Nanobody edits against the SCP domain-containing protein of Gaeumannomyces tritici

Target, the SCP domain-containing protein: MHLPSLAVTLALLAGAAQALTPDQQKALDAHNQARKDPTLKQKRGDLSWDAGLEADAAAYARVLASKDGNLEHAKDRNDAGENLYMSFGGPGGNLFLDASNAFIGEKKLYVPACPPISMNNPAEQQAFMGYGHYTQCVWPSTSKVGMASAVSKSGKHYVVARYRPSGNMMGQSAC

Starting nanobody, numbered sequentially along the chain: QVQLQESGGGLVQPGGSLRLSCAASGTDFDLAYMGWYRQAPGKERELVASITISGFQFYAESVEGRFTISRDNVKNTLYLQMNSLKPEDTAMYYCRDFVSKSWGQGTQVTVSS

In silico complex, binder last:
Amino acid sequence: MHLPSLAVTLALLAGAAQALTPDQQKALDAHNQARKDPTLKQKRGDLSWDAGLEADAAAYARVLASKDGNLEHAKDRNDAGENLYMSFGGPGGNLFLDASNAFIGEKKLYVPACPPISMNNPAEQQAFMGYGHYTQCVWPSTSKVGMASAVSKSGKHYVVARYRPSGNMMGQSAC
Amino acid sequence: QVQLQESGGGLVQPGGSLRLSCAASGTDFDLAYMGWYRQAPGKERELVASITISGFQFYAESVEGRFTISRDNVKNTLYLQMNSLKPEDTAMYYCRDFVSKSWGQGTQVTVSS
């Protein structure tokens, strides 16, 4: 009697996308609610969560946490957009939502003027630092987001968000 | 109406430390973008440090490594910890809310031997 060759699908389960945590889902929902703002005239779709962007965000969050210092954008983002957030730890359980609300709250510094992205002088650079997280969150052509965090030795919580396609194109408006 | 009130200035010897506070009211401090300016006699008002809504900190080159900006969103208070003070740091220090464009009345810092 021949043993049946069970094709055990050893490579079989391509890693199924993990379900989002509640905090990840709240952060995604906050982004997508901001993207539905009727005062923003350009067409834009919802973002979807991207595991590759999340993995890249996790790697950089660990770099920031190991330095335990000020926020600093990564030099190599593999053409992704990047938003950064830091808080001292309270045990919130809503860290990604809190970061997302901070990004989206920069709307106050961008709307209704909706200027084209510009950084040609120090005043424009300072302005962009005030609103640039919001404009990335709502960027019309951006379709993917991934977020991760790490905690430093001093208790700083670093949140990295990566976006693809990257937003904040010079000379264009997010509105 | 946004109101900003600075405190913590005073007379200190070179090498000393001070901590400035700015109590804010009439603003959503969780979503505030704020900074410290200073004005020495006969000089223009200059940005010393700022902190964005997401927590990016910026410092003038003349104070980097010596001053630390921070905020407490529970107390609605912006801070400037000033260490290794020099006579050149003598100025009136002002709190600014970039969203409302409001200024405080200022607090005097005097560094003198």

All structures and outcomes here are computed, and none comes from measurement.

The first candidate carries A32P in CDR1, where the binder's Ala32 has no consistent contact with the target. Predicted affinity rises sharply, and this candidate becomes the template, the design on which further edits are made. Pro32 only grazes the target's Gly105 and Glu106, but its neighbours gain: Asp30 forms a salt bridge with target Lys108, and Tyr33 reaches target Gln126 and Met129. Binder Ile53 and Gln57 give up some contact. Proline restricts the backbone, so it probably helps by holding the loop in a favorable shape.

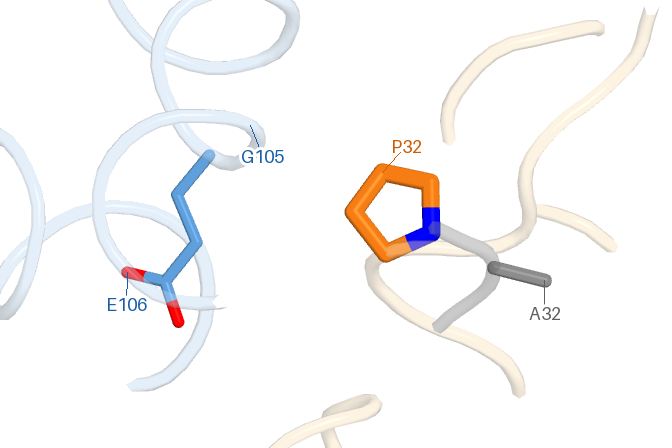
A32P near target Gly105 and Glu106, with the old side chain in gray, the new one in orange and target residues in blue. Here and below, any dashes link polar atoms that lie close in one sampled model; the text goes by what most predictions agree on, which may be fewer bonds.

G55A alters a CDR2 glycine that lightly brushes the target's Leu71. The edit is predicted to be helpful and joins the template. Ala55 rests against Met86 on a target strand, and its methyl group likely supplies nonpolar contact that glycine cannot.

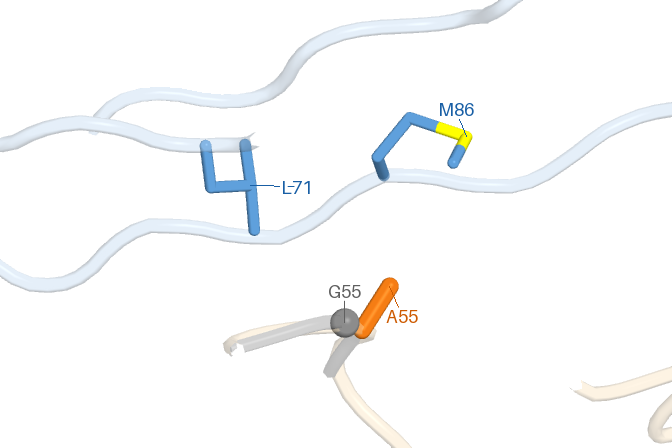
G55A with target Leu71 and Met86.

T52R replaces a CDR2 threonine in marginal contact with the target's Glu106, Met129 and His133. Predicted affinity falls steeply, and the template keeps Thr52. The model cannot place this candidate reliably, so its contacts are unknown. Arginine might seem a partner for that glutamate, but it may be too long for a position so close to the target's helices.

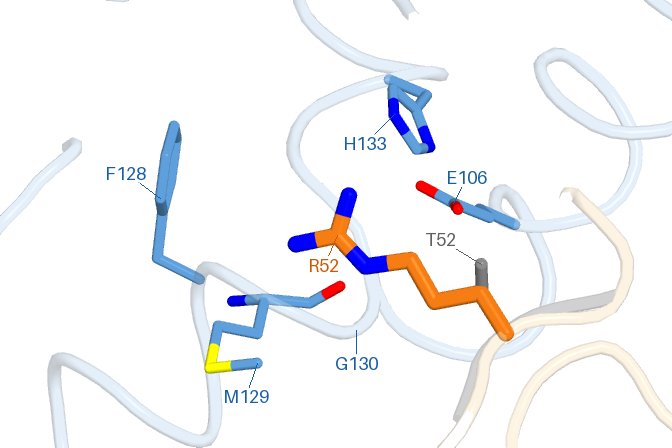
T52R with target Glu106, Met129 and His133.

In CDR3, F98I removes an aromatic ring that lies against the target's Gln126. This is predicted to be very harmful and is not kept. Ile98 hardly reaches the glutamine, suggesting that a shorter, branched side chain cannot stand in for the flat face of the ring.

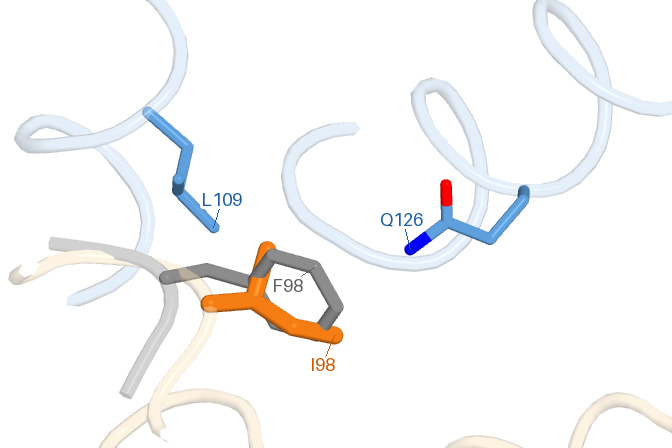
F98I with target Leu109 and Gln126.

The next candidate carries S54N in CDR2. The binder's Ser54 sits against the target's Tyr85 and Phe103 and shares a backbone hydrogen bond with its Met86. Predicted affinity falls far below that of the template, which stays unchanged. Asn54 still touches Tyr85 and forms a hydrogen bond to target His133, but the links to Phe103 and Met86 disappear. The larger side chain probably pushes the loop away from the target's strand.

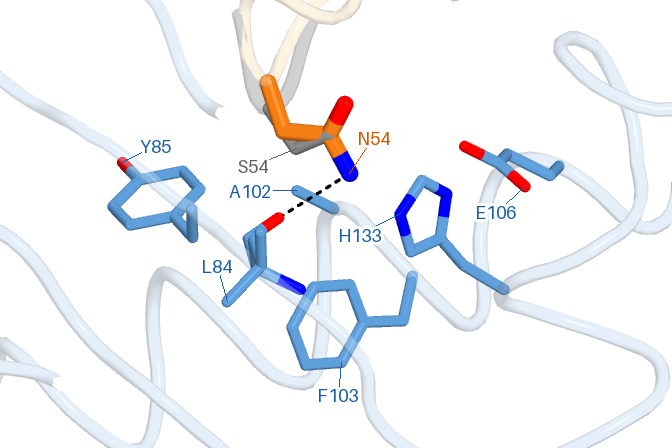
S54N with target Tyr85, Phe103 and His133.

V99T places a hydroxyl on a CDR3 residue that contacts the target's Lys108 and Leu109. The edit is predicted to be harmless but brings no clear gain, so Val99 stays. Thr99 retains only Lys108. Binder Pro32 picks up target Leu109 and Glu106, and Thr52 meets target Met129, while Phe58 leaves target Gln126. These shifts may roughly cancel.

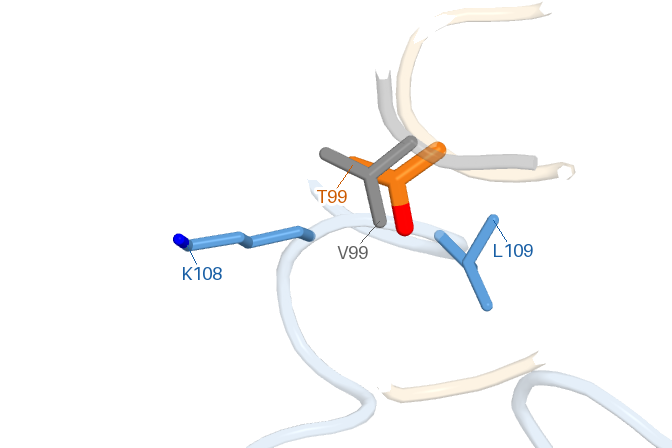
V99T with target Lys108 and Leu109.

F56M exchanges a CDR2 ring that nestles among the target's Leu71, His73, Leu84, Met129 and His133. Predicted affinity rises, and Met56 is carried forward with Pro32 and Ala55. Methionine keeps all these partners except His73. In addition, binder Ser50 gains a hydrogen bond to target Gln126, and Thr52 settles against target Met129. A flexible hydrophobic chain may fit this largely nonpolar patch more easily than a rigid ring, letting nearby residues seat better.

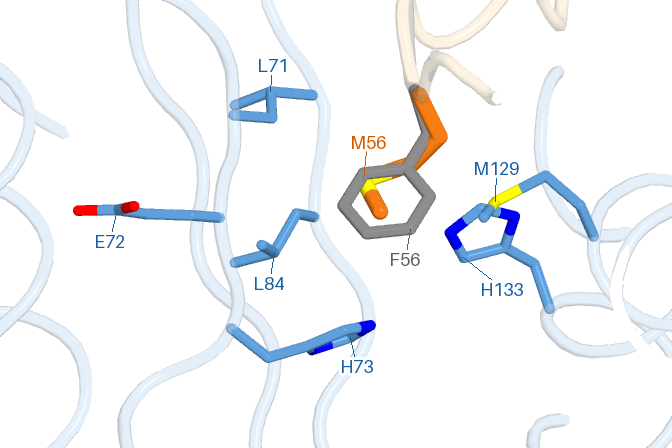
F56M with target Leu71, His73, Leu84, Met129 and His133.

Y33F removes the hydroxyl from the binder's Tyr33 in CDR1. This tyrosine lies across the target's Leu109, Gln126, Met129 and Gly130 and forms hydrogen bonds with Gln126, including its backbone. The edit is predicted to be harmful, and the template keeps tyrosine. Phe33 touches the same residues without the hydrogen bonds, which points to the hydroxyl as a real contributor. Binder Phe58 and Phe98 also slip from target Gln125 and Gln126, respectively, although Met56 reaches target His73.

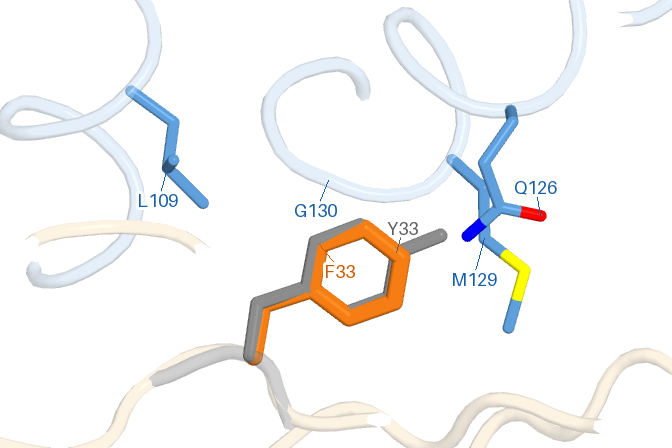
Y33F with target Leu109, Gln126, Met129 and Gly130.

D30H replaces the CDR1 aspartate that leans on the target's Lys108 and forms a salt bridge with it. Predicted affinity falls, so Asp30 remains. His30 makes no lasting contact, and the hydrogen bond from binder Ser50 to target Gln126 is also lost. A mostly neutral histidine presumably cannot replace a negative charge opposite the lysine.

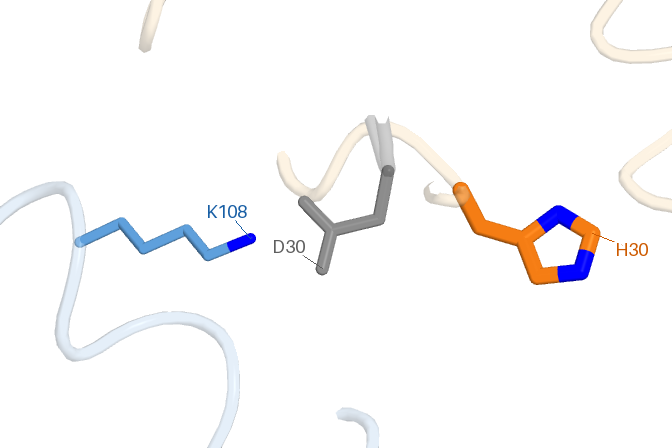
D30H with target Lys108.

Y33N puts a small amide in place of the tyrosine that spans target Leu109, Met129 and Gly130 and bonds to Gln126. The candidate shows a large fall in predicted affinity and is set aside. No dependable bound arrangement emerges. Asparagine can form hydrogen bonds, but it probably lacks the reach and surface of the aromatic ring.

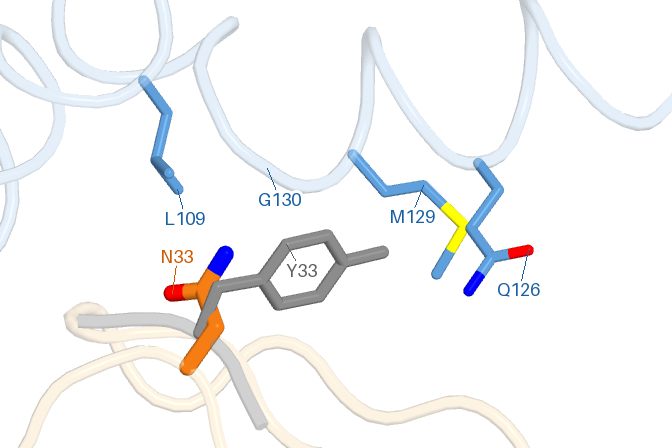
Y33N with target Leu109, Gln126, Met129 and Gly130.

With V99D, a negative charge replaces the binder valine that touches target Lys108 and Leu109. Predicted affinity is essentially unchanged, as is the template. Asp99 lies against Lys108 without forming a salt bridge, and binder Pro32 takes up contact with Leu109, as it does with threonine at 99. The position appears tolerant, perhaps because proline covers the leucine instead.

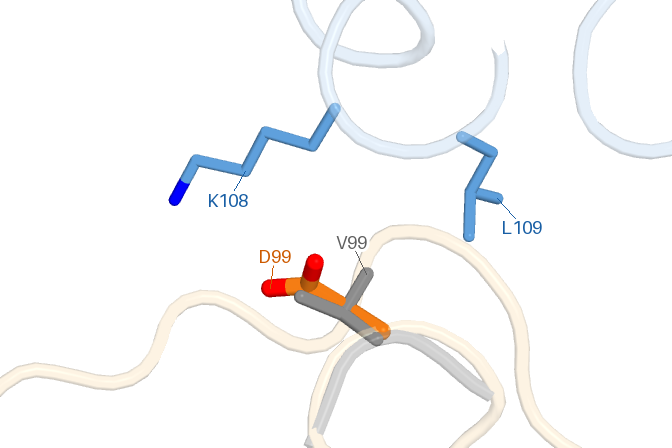
V99D with target Lys108 and Leu109.

Y33D introduces a carboxylate where the binder's tyrosine meets target Leu109, Gln126, Met129 and Gly130. It is predicted to be strongly harmful and is dropped. The model finds no convincing placement for this candidate. As with asparagine, loss of the ring is a likely cause, and a charge on this uncharged patch may add to the cost.

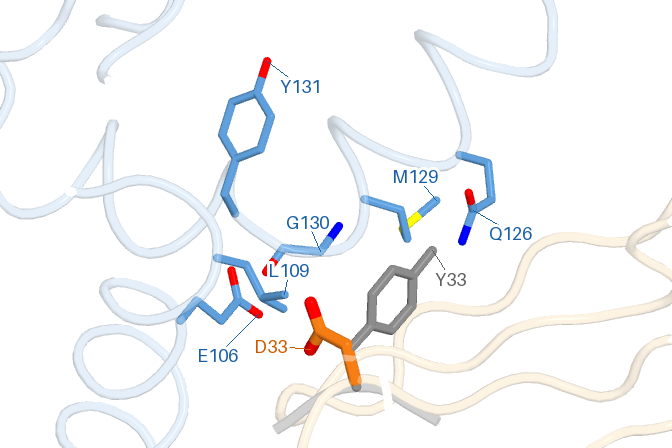
Y33D laid onto the template's pose, with target Leu109, Gln126, Met129 and Gly130.

Y33H offers a smaller, polar ring in place of the same tyrosine, with its broad contact and its hydrogen bonds to target Gln126. Predicted affinity falls, though less than with asparagine or aspartate, and Tyr33 is retained. His33 touches only target Leu109 and Gly130. Binder Asp30 and Pro32 gain contacts around target Lys108, but Met56, Phe58 and Phe98 lose theirs with target Met129, Gln125 and Gln126, respectively. A ring thus seems to preserve part of the fit, with tyrosine's length and hydroxyl needed to complete it.

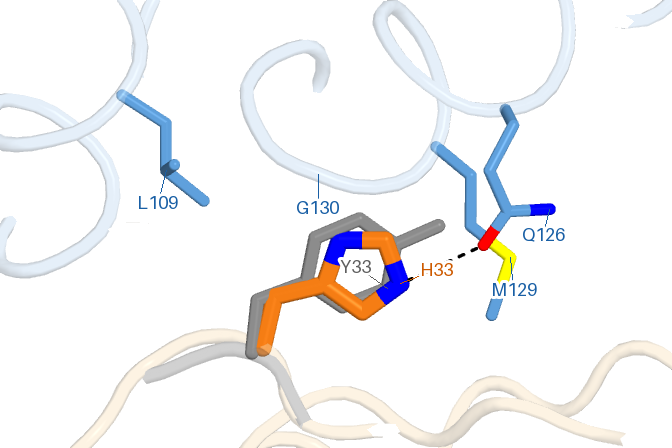
Y33H with target Leu109, Gln126, Met129 and Gly130.

S54R changes the binder serine that touches target Tyr85 and Phe103 and forms hydrogen bonds to the backbone of Leu84 and Met86. The edit is predicted to be severely harmful, leaving Ser54 in the template. The bound position of this candidate is uncertain. Taken with the asparagine result, the outcome suggests that the site has little room for anything larger than serine.

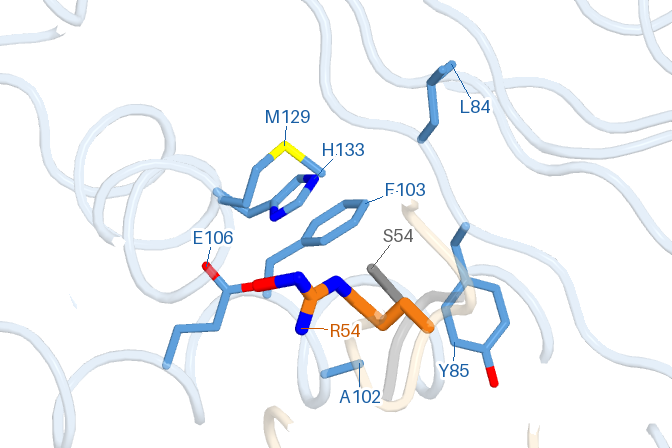
S54R with target Leu84, Tyr85 and Phe103.

F98I is now tested on the template containing Met56, where binder Phe98 still rests on target Gln126. Predicted affinity again falls sharply, and the edit is discarded. This time the model gives no reliable complex. The agreement between the two backgrounds supports a role for the ring, although a single glutamine contact does not fully explain so large an effect.

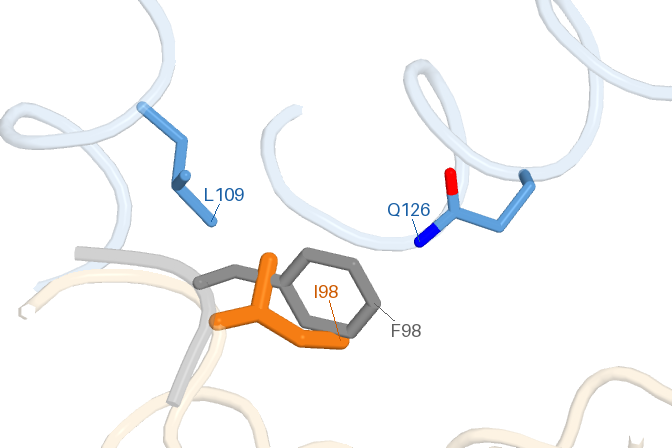
F98I with target Leu109 and Gln126.

P32K replaces the CDR1 proline, which in this template only skims the target's Gly105. The edit is predicted to be harmful and is not adopted. Lys32 makes fuller contact with Gly105, yet binder Ser50 loses its hydrogen bond to target Gln126, and Ser54 loses its bond to the backbone of target Leu84. Since alanine and lysine both trail proline, loop shape probably matters more here than direct contact.

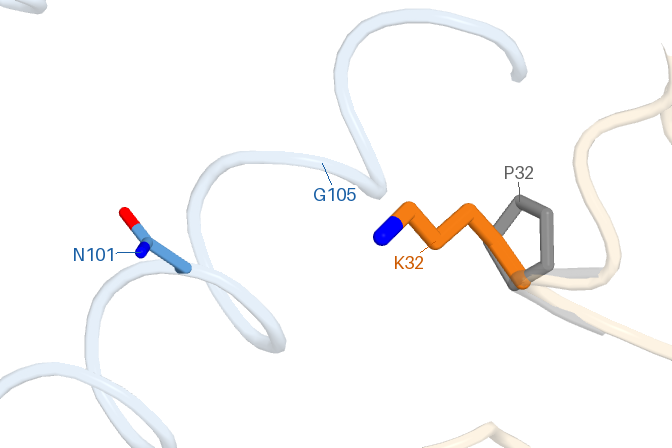
P32K with target Asn101 and Gly105.

The best design is A32P+G55A+F56M, with a confidently modelled interface and a predicted affinity far above that of the starting nanobody.

Final sequence: QVQLQESGGGLVQPGGSLRLSCAASGTDFDLPYMGWYRQAPGKERELVASITISAMQFYAESVEGRFTISRDNVKNTLYLQMNSLKPEDTAMYYCRDFVSKSWGQGTQVTVSS

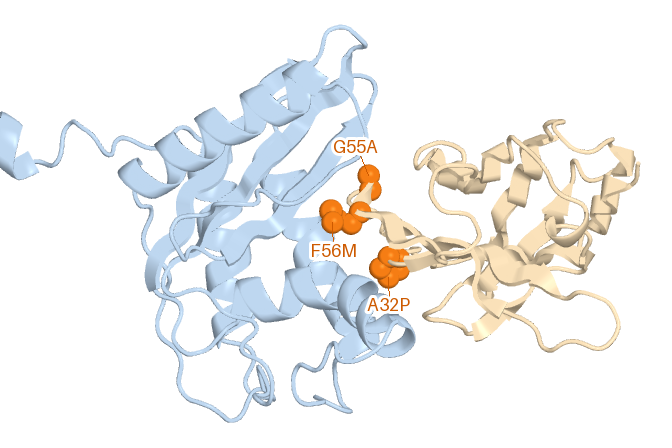
The final complex, with the target in pale blue, the binder in pale orange and side chains that differ from the start as orange spheres.

Against this target, the predictions favor a binder that surrounds Gln126 and covers the neighbouring Met129. The binder's Tyr33 is central, supplying both an aromatic surface and hydrogen bonds, and Phe98 provides another ring beside the glutamine. Binder Leu47, Ser50 and Phe58 also contact it, though they are not varied here. In CDR1, the predictions favor a rigid proline at 32 and a negative charge at 30 facing target Lys108.

In CDR2, they favor a small serine at 54 against the target's strand, alanine at 55 against target Met86, and flexible, hydrophobic methionine at 56 among target Leu71, Leu84, Met129 and His133. Binder position 99 accepts valine, threonine or aspartate about equally. The edits predicted to cost most, and so the ones to avoid, are arginine at 52, larger side chains at 54, small polar or charged residues at 33, and isoleucine in place of the ring at 98.